# Fitting a minibinder to a DUF5619 domain

The starting design is an 86-residue minibinder that lays three strands against a DUF5619 domain-containing protein from an unclassified Cellulosilyticum. Every structure and every effect on binding described here is computed, not measured.

Target sequence: MIDKEMFELIKSVEPGANIEIDIKALDGLITLIGKYKGGLQQEGFYNPKSGGWSCYESEGWEPCYEFYFQEEGKRKIYIMQIGWKVEAIRIIK

Starting design: GKIRILFIRIPVFDLDEEDVMIVVRVRYEEDGKRREATASIEVPKSKERKIRRIIREIRRRVYELAEEGRISEESLQELLEEVVSQ

This is the structural model for those sequences.
Amino acid sequence: MIDKEMFELIKSVEPGANIEIDIKALDGLITLIGKYKGGLQQEGFYNPKSGGWSCYESEGWEPCYEFYFQEEGKRKIYIMQIGWKVEAIRIIK
Amino acid sequence: GKIRILFIRIPVFDLDEEDVMIVVRVRYEEDGKRREATASIEVPKSKERKIRRIIREIRRRVYELAEEGRISEESLQELLEEVVSQ
């Protein structure tokens, strides 16, 4: 999915809803199931080629959209970056 | 290194009937490089009235760590444990 599609999808989701996400890990994509914890916001911009972050917009950089996520069976809450880390989002029951 | 705070975010989340979770997220610049450190701690809902004071104290201590050049995930975790235990 492209970043804007993921952002618009998750924007419609209530905090506490169950979601499935595909994330980039060192050894490839992994799928996590858990709860969307809200806090969706843009925190600056990132470079899709390098993952670099900036508070300033620049040509070729993308909005850095982030949200909070709690993996099923875990108590920790993680910050998830759309695009750089999260490659797909699916709403589940 | 010399640290300049870019922002501090301290959201609070419901965990269950008994606890909330405070997450501290700090973005900062150290020696010209942008970095981020994150830590979290569970807080009993019986202390929920004190949450605003806890958040204020966490923010103050993050600035102290920055002045000392000591921001890391480990130092943030220690800070959280100290503030919440008070």

Residues of the target are always labelled as such, and all others belong to the binder. On one side of the interface, Asp16, Asp19 and Glu42 form salt bridges with target Arg75, while Phe13 and Met21 rest on target Ile77. On the other, Arg9 pairs with target Glu43, and Arg25 and Arg27 with target Glu66, near a cluster of side chains around target Trp53. Each design edits the current lead, the best design so far, and is compared with it.

## Around target Arg75 and Ile77

Once Asp16Glu and Glu42Tyr are introduced, the design is predicted to bind more weakly. Both original residues pair with target Arg75. One edit lengthens an acid and the other removes a charge, so either could disturb that pairing. No reliable pose emerges to show which.

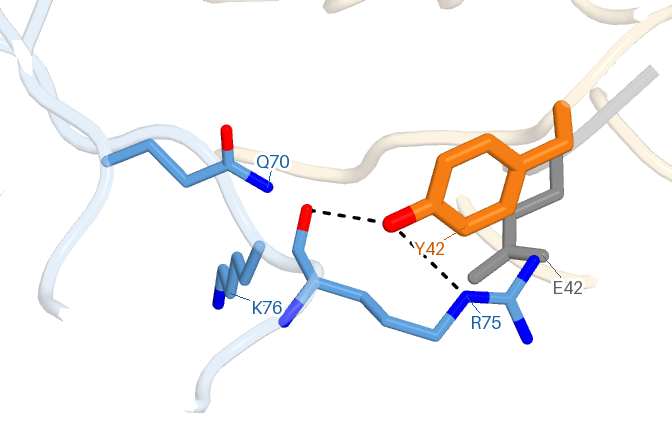
Glu42Tyr beside target Gln70, Arg75 and Lys76, with the old side chain gray, the new one orange and target residues blue. These views use one predicted model apiece and draw its polar contacts as dashes; the text follows the consensus of the predictions, so the two can differ.

Following Asp19Asn, the modeled complex shows impaired binding. Asparagine keeps the shape of aspartate but lacks the charge for a salt bridge to target Arg75. That loss may matter here, although the new placement is too uncertain to tell.

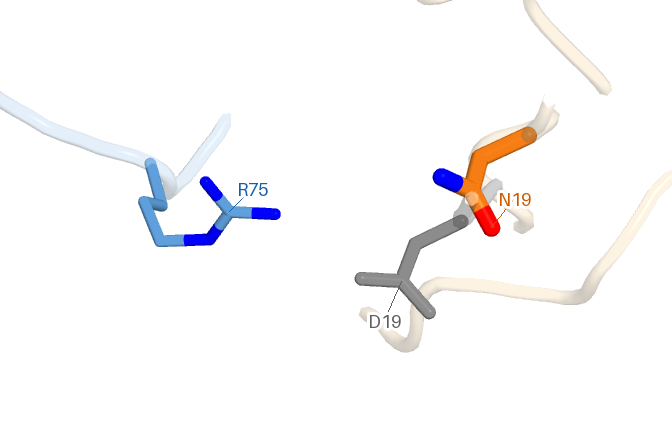
Asp19Asn next to target Arg75.

When Met21Gln is introduced into the current lead, predicted binding is weakened. Methionine lies against target Ile77, and a polar amide probably makes a poor partner for that hydrocarbon side chain. The model finds no convincing arrangement.

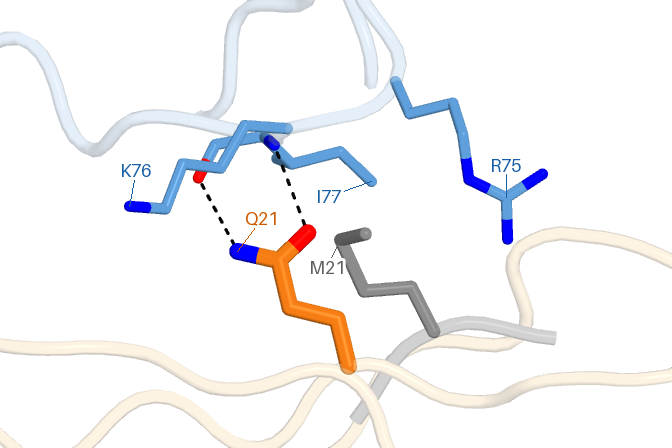
Met21Gln with target Arg75, Lys76 and Ile77.

## Near target Glu43 and Lys37

Phe7Tyr with Arg27Lys leaves the design a weaker binder in the prediction, with no dependable pose. Phe7 touches target Glu43 and Trp53. Arg27 also lies on target Trp53, while bonding to the backbone of target Glu43 and pairing with target Glu66. Lysine keeps the charge but lacks arginine's flat, multi-donor tip, though the added hydroxyl at position 7 could equally be responsible.

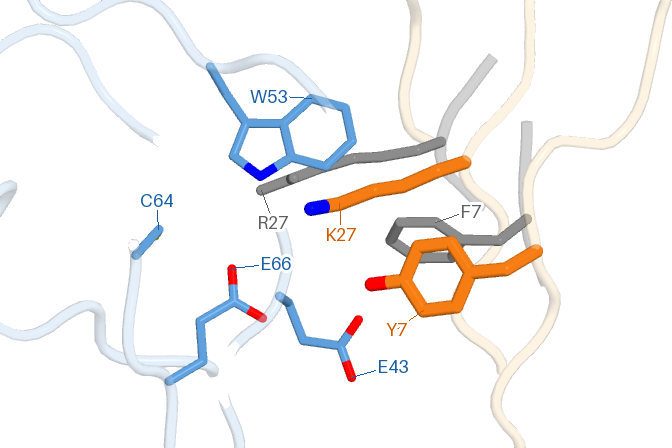
Arg27Lys and Phe7Tyr among target Glu43, Trp53, Cys64 and Glu66.

The next design models Asp14Asn, which appears to impair binding. Asp14 hydrogen-bonds to target Lys37 through its backbone, which asparagine shares, so the contacts do not explain this result. The new pose is unresolved.

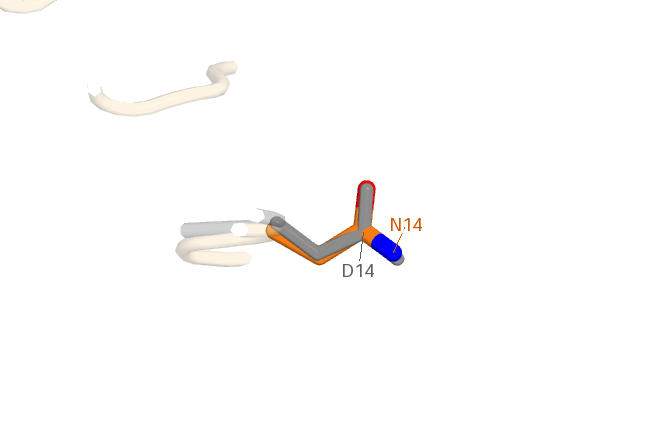
Asp14Asn, with no target residue close enough to be drawn.

## Along the target loop from Arg75 to Ile77

With Asp19Gln, Met21Leu and Ser40Gln, the binder is predicted to grip the target better. Gln19 gives up the salt bridge and only grazes target Arg75. Leu21 keeps a nonpolar contact with target Ile77 and also reaches target Lys76. Where serine made no lasting contact, Gln40 lies against target Lys76 and hydrogen-bonds to the backbone of target Ile77. Elsewhere, Val23 meets target Ile77 and Phe7 leaves target Trp53.

No edit can take sole credit, but the Asp19 salt bridge is evidently dispensable in this combination. All three edits pass into the current lead.

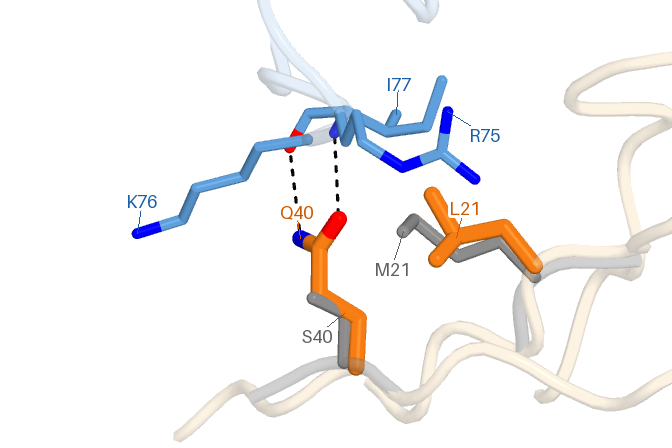
Met21Leu and Ser40Gln against target Arg75, Lys76 and Ile77.

Once Asp14Ile, Leu15Arg and Asp16Met are introduced, predicted binding becomes much weaker, and the placement is unreliable. In the current lead, Leu15 rests on target Arg75 and Asp16 pairs with it. Removing two acids and adding an arginine plausibly turns attraction into repulsion.

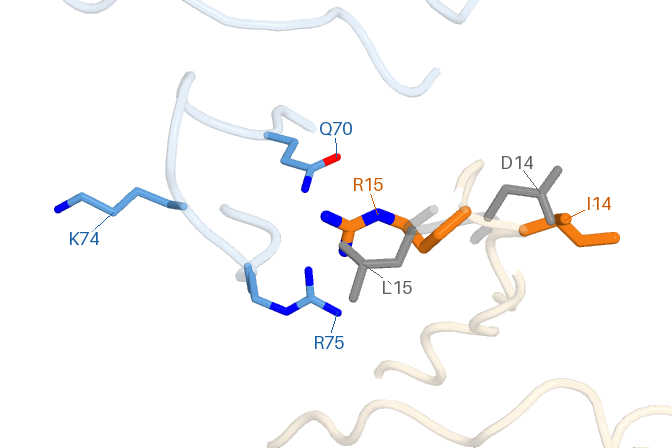
Asp14Ile and Leu15Arg, laid onto the earlier design's pose, near target Gln70, Lys74 and Arg75.

## Target Trp53, Ile77 and their neighbors

Following Phe7Arg and Arg34Pro, the computed complex shows improved binding. Phe7 merely touched target Glu43, whereas Arg7 forms a salt bridge with it. Arg34 lay across target Trp53, Cys55 and Tyr56, while proline just brushes the tryptophan. Arg27 also gains a salt bridge to target Glu43, and Glu29 a hydrogen bond to target Tyr56. Better charge pairing is a likely reason, though the two edits are not separated. Both are kept.

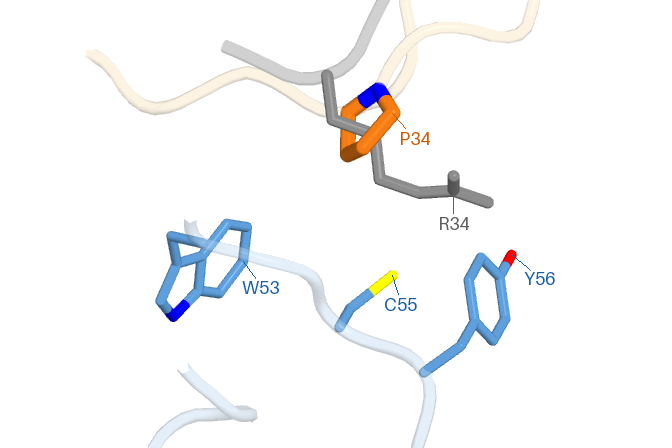
Arg34Pro beside target Trp53, Cys55 and Tyr56.

When Leu21Val and Gln40Trp enter the current lead, modeled binding is greatly weakened, and no clear pose remains. Both original residues fit against target Lys76 and Ile77. Valine may be too short to reach, and tryptophan may be too bulky to preserve glutamine's hydrogen bond.

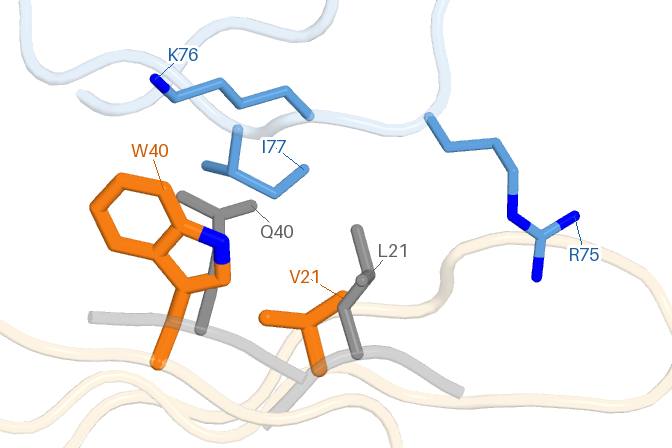
Gln40Trp and Leu21Val with target Arg75, Lys76 and Ile77.

Gln40Glu alone leaves the design a far weaker binder by prediction. An acid near target Lys76 might seem attractive, but glutamate cannot donate a hydrogen bond to a backbone carbonyl. Although its placement is uncertain, the result suggests that the neutral amide's bond to target Ile77 matters more than an opposite charge.

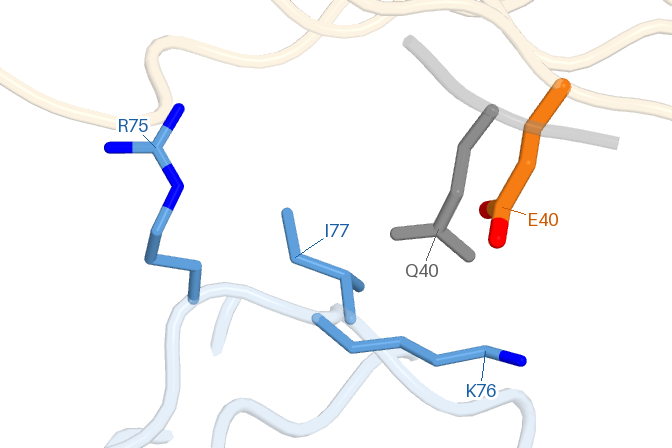
Gln40Glu near target Arg75, Lys76 and Ile77.

What is modeled next is Pro34Leu, and it appears to leave binding about the same. Leucine covers target Trp53 and Cys55 where proline hardly made contact, but Glu29 loses its hydrogen bond to target Tyr56. The changes may offset each other, or this position may contribute little. Pro34 stays.

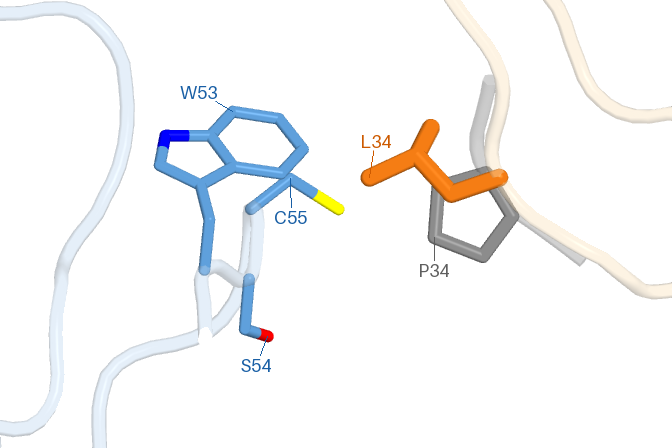
Pro34Leu beside target Trp53, Ser54 and Cys55.

## Across the target's sheet

With Arg7Leu, Phe13Leu and Leu15Tyr, the binder is expected to grip the target far worse. Arg7Leu removes the charge facing target Glu43. Phe13Leu shrinks a side chain that spans target Lys37, Tyr68 and Ile77, and Leu15Tyr adds bulk against target Arg75. Without a trustworthy pose, any of them could be the cause.

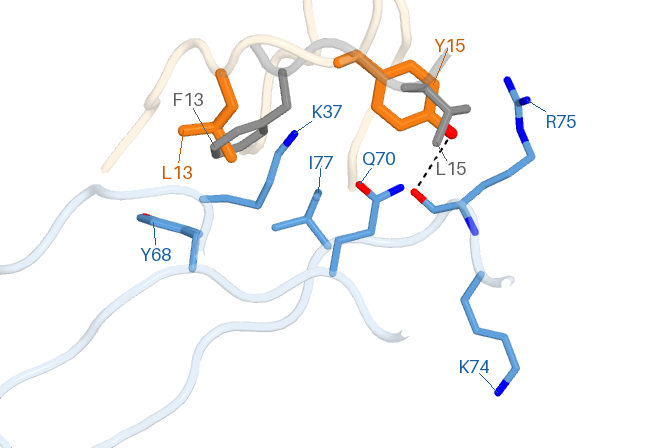
Phe13Leu and Leu15Tyr among target Lys37, Tyr68, Gln70, Lys74, Arg75 and Ile77.

Once Val23Ala, Arg25Asn and Arg27Leu are introduced, the design is predicted to bind far more weakly and has no settled placement. In the current lead, Val23 touches target Ile77. Arg25 pairs with target Glu66, hydrogen-bonds to target Tyr68 and lies on target Ile79, while Arg27 engages target Glu43 and Trp53. The shorter, neutral replacements probably sacrifice both reach and charge pairing.

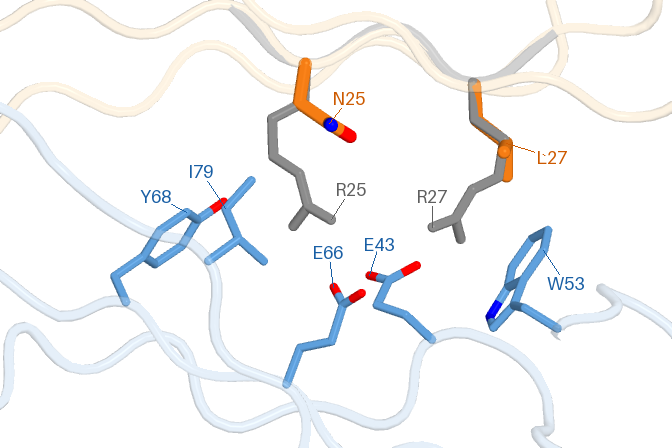
Arg27Leu and Arg25Asn, laid onto the earlier design's pose, with target Glu43, Trp53, Glu66, Tyr68 and Ile79.

Following Gln19Tyr, Arg25Val and Gln40Ile, the complex shows severely impaired binding in the model, and its geometry is doubtful. Gln19 has little contact to lose. However, valine cannot replace Arg25's salt bridge to target Glu66, and isoleucine cannot make Gln40's hydrogen bond, so these two edits are the likelier causes.

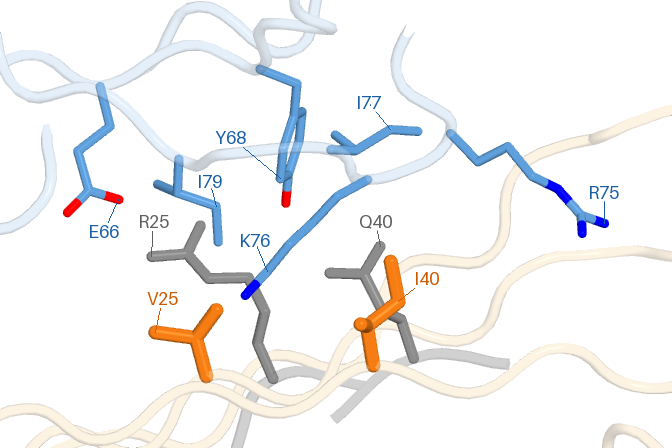
Arg25Val and Gln40Ile with target Glu66, Tyr68, Arg75, Lys76, Ile77 and Ile79.

When Pro11Ala is introduced into the current lead, predicted binding is greatly improved. Both proline and alanine sit against target Tyr68, so the contact changes lie elsewhere. Arg9 gains a hydrogen bond to the backbone of target Gly39 and a contact with target Gln41, and Leu6 settles on target Trp53. Meanwhile, Val23 leaves target Ile77, Arg27 loses its salt bridge to target Glu43, and Glu29 loses its bond to target Tyr56.

Proline lacks a backbone NH and restricts backbone angles, so it often distorts a strand. Alanine may let the first strand lie more naturally against the target. This design becomes the current lead.

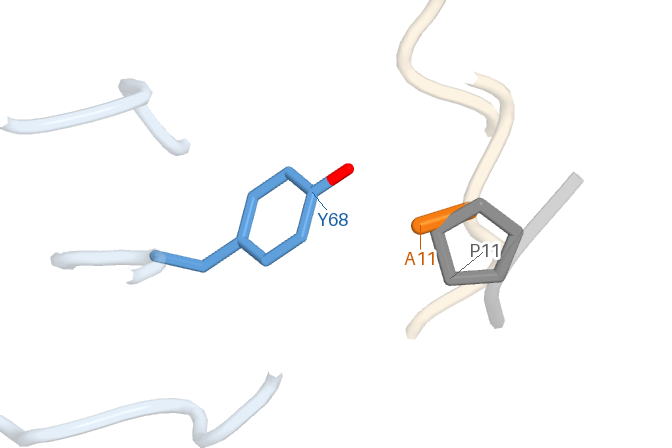
Pro11Ala against target Tyr68.

Arg27Glu leaves the design a much weaker binder in the calculation. Glutamate still touches target Trp53, but it loses arginine's salt bridge to target Glu66 and brings a negative charge close to target Glu43. Leu6 shifts from target Trp53 to target Cys55, and Arg9 loses contact with target Glu43. Glu29 regains target Tyr56, which apparently cannot offset the charge mismatch.

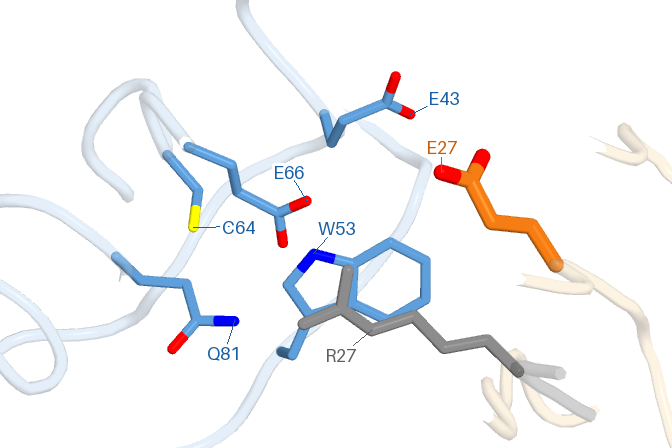
Arg27Glu among target Glu43, Trp53, Cys64, Glu66 and Gln81.

## What the target wants from a binder

The best design carries Phe7Arg, Pro11Ala, Asp19Gln, Met21Leu, Arg34Pro and Ser40Gln. It has a confidently modeled interface and is predicted to bind far better than the start.

Final design: GKIRILRIRIAVFDLDEEQVLIVVRVRYEEDGKPREATAQIEVPKSKERKIRRIIREIRRRVYELAEEGRISEESLQELLEEVVSQ

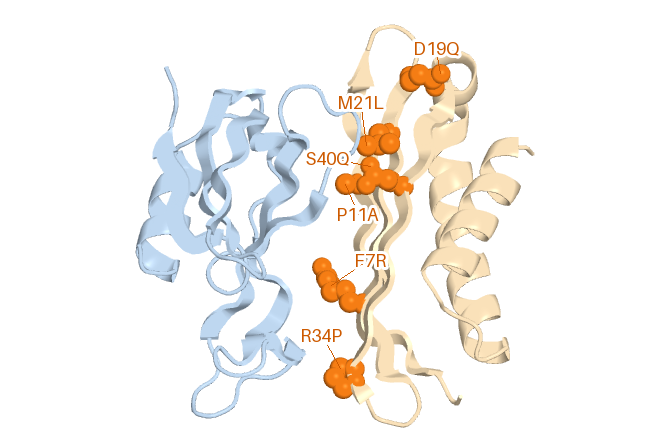
The whole final complex, with the target pale blue, the binder pale orange and side chains that differ from the start as orange spheres.

The predictions favor a binder that complements two oppositely charged patches. Arginines at positions 7, 9, 25 and 27 serve target Glu43 and Glu66, while Asp16 and Glu42 serve target Arg75. Nonpolar side chains complete the fit: Leu6 on target Trp53, Phe13 and Val23 on target Tyr68, Leu15 on target Arg75, and Leu21 on target Ile77. Many of these positions change only in groups, or not at all, so their individual importance is uncertain.

Single edits give the clearest guidance. The predictions favor alanine over proline at position 11 and a hydrogen-bonding glutamine at position 40, while position 34 accepts proline or leucine. They disfavor glutamate at 27 or 40, glutamine at 21, and asparagine in place of Asp14 or Asp19.